The target is an IrrE N-terminal-like domain-containing protein from Rhodanobacteraceae, possibly one domain of a longer chain. The binding site is mostly helical, with some loop residues, and mixes hydrophobic and charged side chains.

Target sequence: MASGLRNSFRCDPEKAFPLYQYLELELPKVWPDFYLGSKGLDEMGDDHGWTFPDKAEIWLREDVYDGLRTDRGRDRFTAAHELGHLVLHGCPLARSRRPSGELPLFRDSEWQADNFAGEFLMPVEVVRKFPDPWTLAAECVVSEQAASVRINELRRERFI

The binder is a 125-residue nanobody, with three variable loops called CDR1, CDR2 and CDR3.

Starting sequence: QVQLVESGGGVVQTGDSLMLSCTVSGHISDDYAGGWFRQTPRKQREFVAAILGTFGITIYGNSVKGRFTVSRDNAKNMVYLRMNSLKPEDTAVYFCAVVPNPLLILLLSKAVDYWGQGTQVTVSS

Modelled complex:
């Protein structure tokens, strides 16, 4: 019995991760409850994405969905961020009522989702090959800002 | 080739704590996802906990959240599961699992490339 989907998900250093194909075609094959859909601007307003962990659903605003399908870096990051919420926050994390300075950054659910997106789209081994924000952004199809943030985080923690 | 060896299982009483260890050997990427699954004879393998990515983000199954803690020691290539407040329902064979590509953690048991042989945990009432 194949775990053949594992091979189709390997990050190729010569190609950006095919996030749209992964979410639309590959992930549902091994996670039958998973669903990626879109909703109109009238329904979602200013929200770029919604994640419903109890149903394994991600909904993207239609312009974000189209950007994901056409490989726009910001929209790819948004989709990966919502996937991070689905994977990491299947039950909502309770936030402390204490001042924000008492909760370590790595336990912040939004930071964790951003970090997941960074790990997903910019694997550490690819960042090591292209530690320049301009080049990394082009190779991974993300914004230069996202690439710069990723590089800085990895350097701060001495992974690169 | 990656090899996984679990240790630390045993028989304990309700309310006890236990720590499982998994030694990861062989060639694996720096950002592997490591995790724990468990299985009883009547049920399919259940996700317990995982630690993934370079920053070590942790994920827990609902039945163990708040009681179990997964951790990783990259210098020693070890993955750990600390189990507190054990209940008879936690009785199972516990398997260490490694997914070399963290993108695959979403596939849970179906994406696991490498399994250990398992270690029995039995919690008496």
């Amino acid at each position: 019995m194949a775990s053949g989907l594992r091979n189709s998900f390997r990050c190729d250093p010569e190609k950006a991760f095919p996030l749209y194909q992964y979410l639309e075609l590959e992930l549902p094959k091994v996670w039958p409850d998973f669903y990626l859909g879109s909703k109109g601007l009238d329904e979602m307003g200013d929200d770029h994405g919604w994640t419903f962990p109890d149903k394994a659903e991600i909904w993207l605003r239609e312009d974000v969905y189209d950007g994901l399908r056409t490989d726009r870096g910001r929209d790819r990051f948004t989709a990966a961020h919502e996937l991070g919420h689905l994977v990491l926050h299947g039950c909502p994390l309770a936030r402390s009522r204490r001042p924000s300075g008492e909760l370590p950054l790595f336990r912040d659910s939004e930071w964790q989702a951003d970090n997941f997106a960074g790990e997903f789209l910019m694997p550490v081994e690819v960042v090591r090959k292209f530690p320049d924000p301009w080049t990394l952004a082009a190779e991974c199809v993300v914004s230069e800002q996202a690439a710069s943030v990723r590089i800085n985080e990895l350097r701060r923690e001495r992974f690169i | 080739q990656v090899q996984l060896v679990e240790s630390g299982g045993g028989v304990v009483q309700t309310g006890d704590s236990l720590m499982l260890s998994c030694t990861v050997s062989g060639h694996i990427s720096d950002d592997y996802a490591g995790g724990w699954f468990r299985q009883t004879p009547r049920k399919q393998r259940e996700f317990v906990a995982a630690i993934l990515g370079t920053f070590g983000i942790t994920i827990y199954g609902n039945s163990v959240k708040g009681r179990f803690t997964v951790s990783r020691d990259n210098a020693k290539n070890m993955v750990y599961l600390r189990m507190n407040s054990l209940k008879p329902e936690d009785t199972a064979v516990y398997f260490c699992a490694v997914v070399p590509n963290p993108l695959l953690i979403l596939l849970l048991s179906k994406a696991v490339d490498y399994w250990g042989q398992g270690t029995q945990v039995t919690v008496s009432s």

All structures and binding changes come from a computer model of the interface, not from measurements. Numbering runs sequentially along each chain rather than following an antibody scheme. Mutations are always in the nanobody, and each variant is built on and compared with the current lead, initially the starting design.

What follows from changing leucine 107 to methionine and valine 112 to serine in CDR3? Leu107 packs against target Phe9 and Val30, while Val112 has no stable partner. Predicted affinity falls, and the model cannot place the variant reliably. Flexible methionine may suit this hydrophobic patch less well, though the serine could also be responsible.

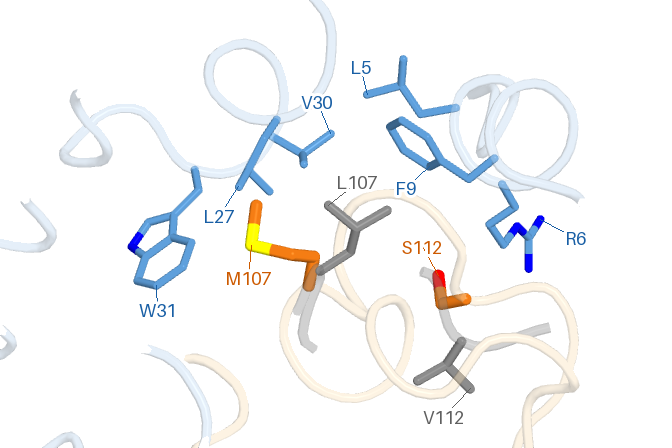
Leucine 107 to methionine and valine 112 to serine near target Phe9 and Val30, with old side chains gray, new ones orange and target residues blue. Only one of the repeated predictions is pictured each time, with dashes for its possible hydrogen bonds; the text goes by what most predictions agree on, which may be fewer bonds.

How does isoleucine 59 to phenylalanine fare alongside leucine 107 to proline? Ile59 in CDR2 rests on target Leu88, and Leu107 on Phe9 and Val30. The calculation disfavors the pair, leaving the binding mode uncertain. The ring might crowd Leu88, or proline might distort CDR3.

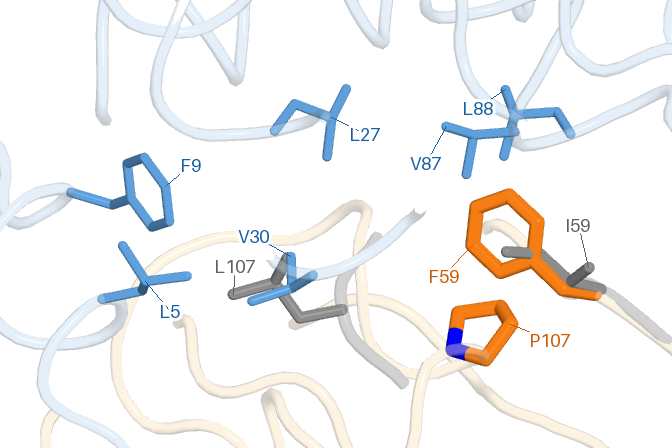
Isoleucine 59 to phenylalanine and leucine 107 to proline, near target Leu88, Phe9 and Val30.

What about leucine 52 to serine with leucine 107 to isoleucine? Leu52 in CDR2 contacts target Leu88 and Phe116, while Leu107 still meets Phe9 and Val30. Predicted binding is reduced, with no dependable pose. Serine probably gives up hydrophobic packing, but isoleucine's different branching may matter too.

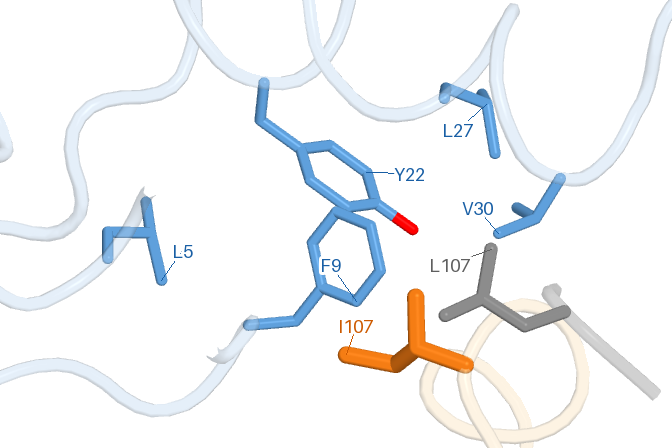
Leucine 107 to isoleucine, near target Phe9 and Val30.

What happens with threonine 54 to leucine and serine 109 to glutamate? Thr54 in CDR2 hydrogen-bonds to target Glu119 through both backbone and side chain, and packs on Glu119, Val124, Leu154 and Phe159. Ser109 in CDR3 makes no lasting contact.

Predicted affinity rises, making this the current lead. Leu54 retains the backbone bond and the Val124 and Phe159 contacts, while Glu109 finds no steady partner. Nanobody Leu108 gains target Trp31, and Leu104 loses Phe9. Leucine may suit its nonpolar neighbors well enough to offset the lost hydroxyl, although neither mutation is tested alone.

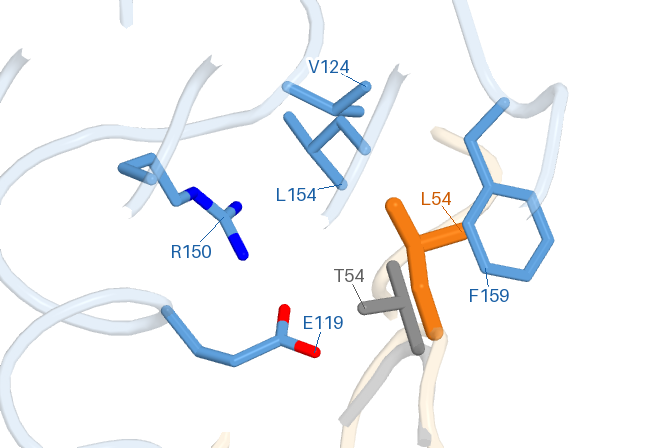
Threonine 54 to leucine, near target Glu119, Val124 and Phe159.

How does the model respond to glycine 53 to glutamine with leucine 54 to isoleucine? Gly53 grazes target Glu119, while Leu54 bonds to it through the backbone and lies against Val124 and Phe159. Predicted affinity falls sharply, and no clear placement emerges. This stretch of CDR2 may need glycine's flexibility, or may resist a side chain that branches beside the backbone.

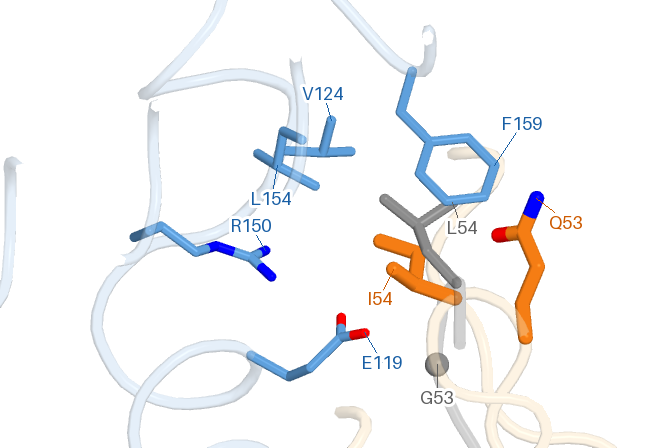
Glycine 53 to glutamine and leucine 54 to isoleucine, near target Glu119, Val124 and Phe159.

What does phenylalanine 55 to serine do on its own? This CDR2 ring lies against target Glu153, Leu154, Glu157 and Phe159. The mutation is expected to reduce affinity greatly, and the pose becomes uncertain. The loss belongs to this position alone, probably because a small polar group cannot replace the ring's broad packing surface.

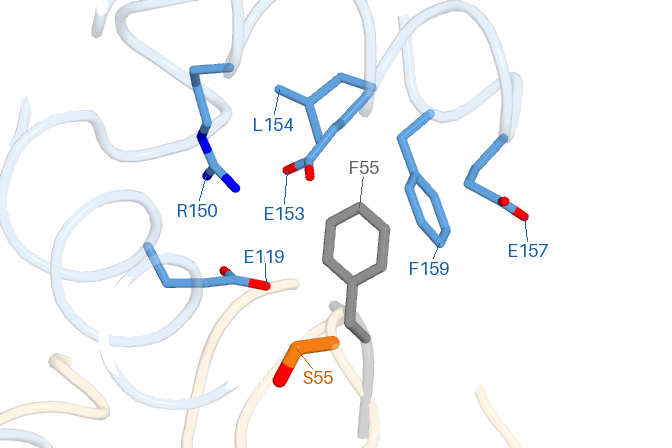
Phenylalanine 55 to serine, near target Glu153, Leu154, Glu157 and Phe159.

And leucine 54 to isoleucine with phenylalanine 55 to leucine? The existing pair covers target Val124, Glu153, Leu154, Glu157 and Phe159, with a backbone bond to Glu119. Predicted affinity is lower, without a trustworthy pose. Both replacements are hydrophobic, which suggests that shape also matters here.

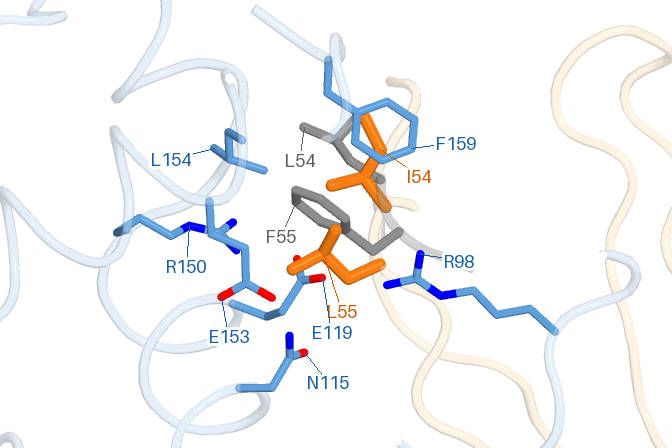
Leucine 54 to isoleucine and phenylalanine 55 to leucine, near target Glu119, Leu154 and Phe159.

Where do leucine 52 to isoleucine and leucine 104 to threonine take the design? In the current lead, Leu52 only brushes target Leu88, and Leu104 in CDR3 packs on Tyr22.

Predicted binding is improved, and both mutations are kept. Ile52 still skims Leu88, and Thr104 lightly touches Arg6. The nanobody shifts, so its Asn62 hydrogen-bonds to the backbone of target Pro92 and its Pro102 meets Glu119. The gain may come from this repositioning more than from either new side chain.

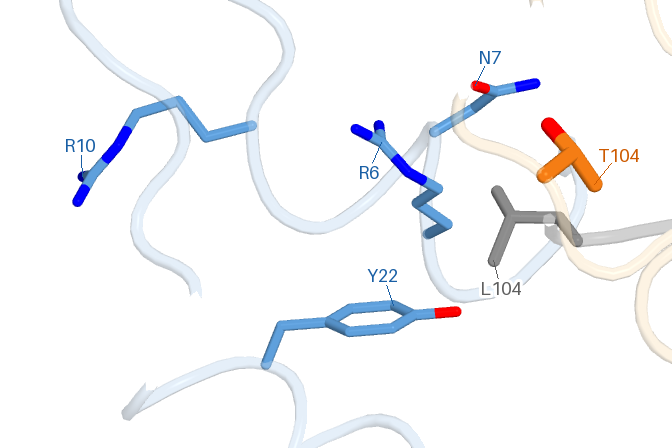
Leucine 104 to threonine, near target Arg6 and Tyr22.

What is the effect of leucine 103 to glycine with leucine 106 to isoleucine? Within CDR3, Leu103 contacts target Arg6, Phe17 and Phe120, whereas Leu106 now has no consistent partner.

The calculation favors this variant, which becomes the current lead. Gly103 just grazes Tyr22 and Phe120, and Ile106 makes no steady contact. In CDR1, Asp31 gains a hydrogen bond to the backbone of target Val124. Removing bulk may let the nanobody settle differently, but the local contacts do not explain the gain.

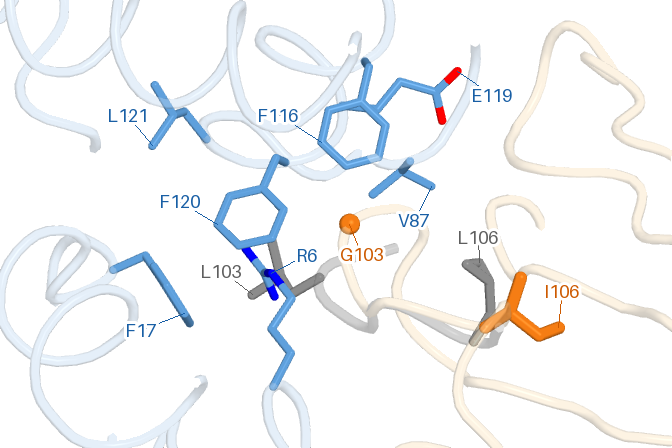
Leucine 103 to glycine and leucine 106 to isoleucine, near target Arg6, Phe17 and Phe120.

How do leucine 54 to threonine and phenylalanine 55 to tyrosine compare? Leu54 holds its contacts with target Glu119, Val124 and Phe159, and Phe55 now spans Trp111, Asn115, Glu153, Leu154, Glu157 and Phe159. Predicted affinity is much lower, and the model settles on no convincing arrangement. Tyrosine's hydroxyl may be hard to accommodate, and restoring threonine may undo some of the earlier gain.

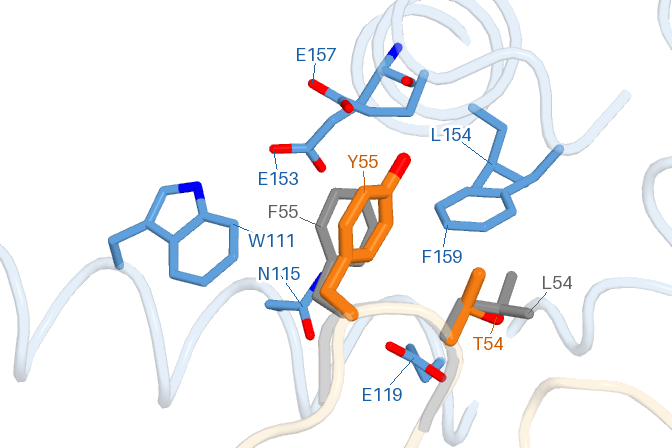
Leucine 54 to threonine and phenylalanine 55 to tyrosine, near target Trp111, Leu154 and Phe159.

What comes of phenylalanine 55 to isoleucine with isoleucine 57 to tyrosine? Phe55 occupies that same pocket, and nearby Ile57 rests on target Leu88 and Gln112. The calculation strongly disfavors the combination. Ile55 makes only a backbone hydrogen bond to Glu119, while Tyr57 packs on Asn115 and hydrogen-bonds to it. These polar contacts apparently cannot repay the lost packing.

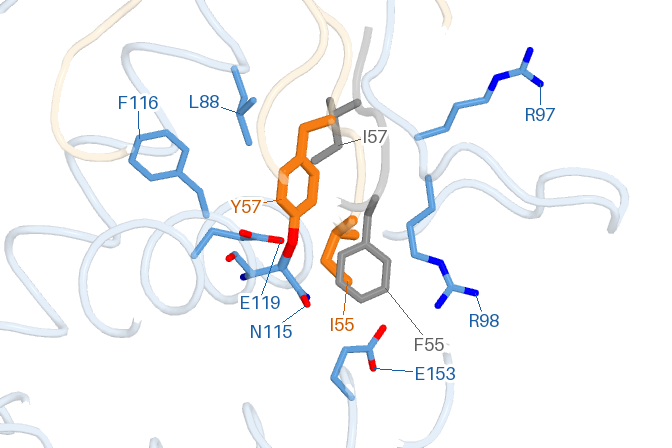
Phenylalanine 55 to isoleucine and isoleucine 57 to tyrosine, near target Leu88, Asn115 and Glu119.

What if the mutations are glycine 103 to tryptophan and leucine 107 to tyrosine? Gly103 is in light contact with target Tyr22 and Phe120, and Leu107 now sits on Val87. Predicted affinity falls. Trp103 packs on Phe17 and Phe120, and Tyr107 keeps Val87 while hydrogen-bonding to the Leu86 backbone. However, nanobody Asp31 loses its bond to Val124, so added CDR3 bulk may disturb the fit elsewhere.

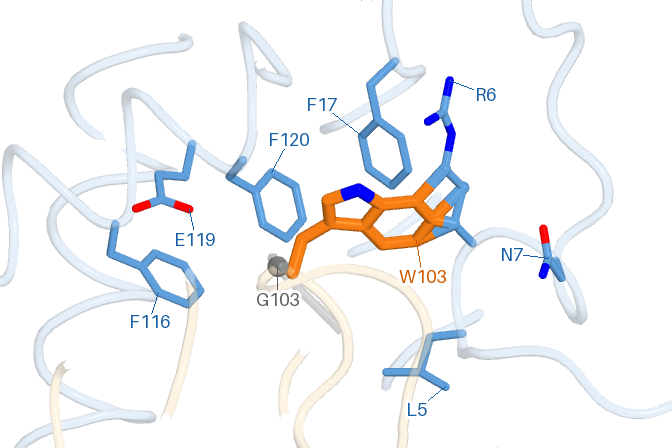
Glycine 103 to tryptophan, near target Phe17 and Phe120.

How does phenylalanine 55 to alanine with asparagine 101 to tryptophan turn out? Phe55 fills the pocket around target Trp111, Leu154 and Phe159, while Asn101 in CDR3 lacks a steady contact.

This pair is expected to reduce affinity. Ala55 makes just a backbone bond to Glu119, and Trp101 reaches Pro123. Nanobody Ile105 loses target Val87, and Asp31 moves away from the like charge of Glu119. The vacated pocket probably outweighs both the new packing and any relief from repulsion.

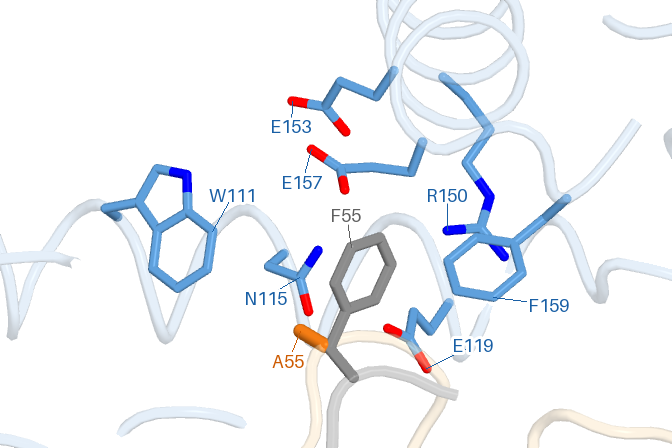
Phenylalanine 55 to alanine, near target Trp111, Glu153 and Phe159.

What does alanine 111 to leucine change? This CDR3 alanine only just reaches target Val30. Predicted affinity is higher, and the mutation joins the current lead. Leu111 packs against Val30, so the longer nonpolar side chain probably fills space that alanine leaves open.

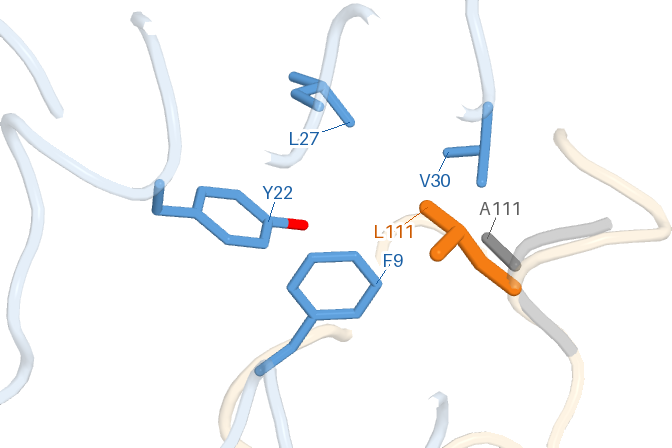
Alanine 111 to leucine, near target Val30 and Leu27.

What results from serine 29 to aspartate with lysine 110 to serine? Ser29 in CDR1 brushes target Val124 and Glu125, and Lys110 in CDR3 lies on Val30. Predicted binding is greatly reduced, with the pose unresolved. Aspartate may be repelled by Glu125, and serine lacks lysine's long carbon chain for packing. Either could account for the drop.

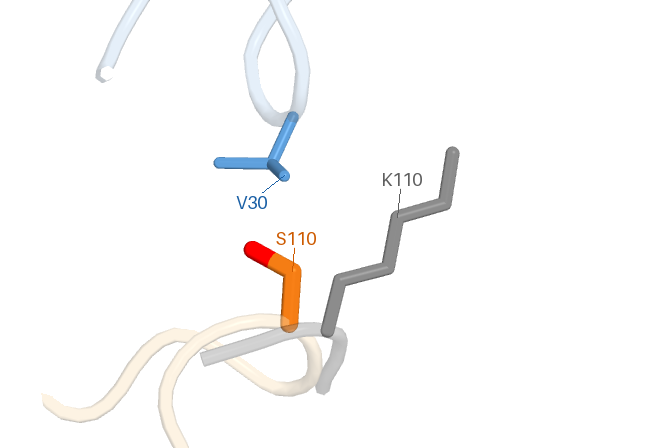
Lysine 110 to serine, near target Val30.

How do proline 102 to isoleucine and aspartate 113 to asparagine affect the interface? In CDR3, Pro102 packs on target Phe17 and Phe120, while Asp113 skims Arg6. Predicted affinity is lower. Ile102 contacts Phe116 and Glu119 instead, Asn113 has no stable partner, and nanobody Asp31 loses its bond to Val124. Proline may hold the loop in a useful shape, though losing a negative charge near Arg6 could contribute.

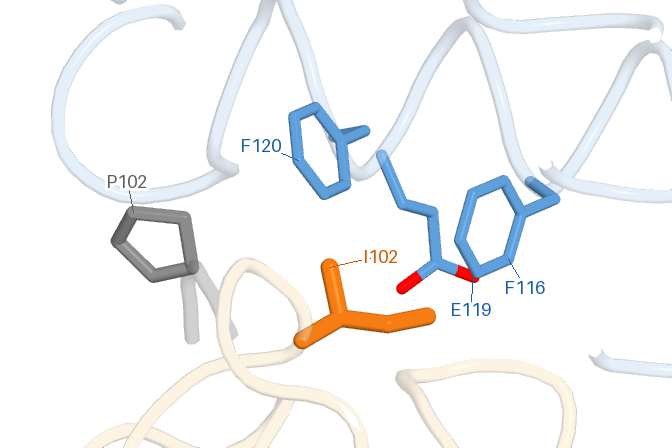
Proline 102 to isoleucine, near target Phe116, Glu119 and Phe120.

The best design overall is the variant that introduces Leu111, which also carries Ile52, Leu54, Gly103, Thr104, Ile106 and Glu109. Its predicted affinity is far higher than the starting design's, and its interface is modelled with confidence.

Final sequence: QVQLVESGGGVVQTGDSLMLSCTVSGHISDDYAGGWFRQTPRKQREFVAAIIGLFGITIYGNSVKGRFTVSRDNAKNMVYLRMNSLKPEDTAVYFCAVVPNPGTIILLEKLVDYWGQGTQVTVSS

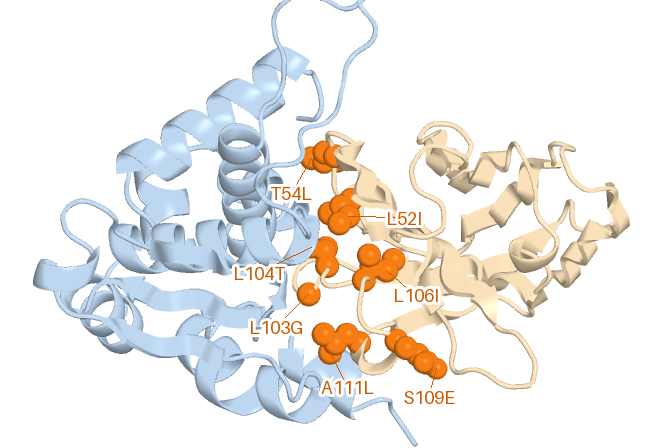
The final complex, with the target pale blue, the nanobody pale orange and mutated side chains as orange spheres.

For this target, the predictions favor two hydrophobic contact regions supported by hydrogen bonds to or from backbone groups. In CDR2, the clearest preference is phenylalanine at 55, among target Trp111, Leu154 and Phe159. Leucine at 54 covers Val124 and Phe159 while its backbone bonds to Glu119, and isoleucines at 57 and 59 cover Leu88.

In CDR3, the favored design places Pro102 on target Phe17 and Phe120, Ile105 on Tyr22, Leu27, Leu83 and Val87, Leu107 on Val87, and Leu108 on Trp31. Lys110 and Leu111 share Val30, where leucine is favored over alanine. Nanobody Asp31 and, in the final model, Asn101 hydrogen-bond to the backbones of target Val124 and Glu119, respectively.

The predictions argue most firmly against replacing Phe55. More tentatively, since the evidence comes from paired mutations, they discourage replacing Gly53, Pro102, Leu107 or Lys110, putting bulk at 103, and adding negative charge beside target Glu125.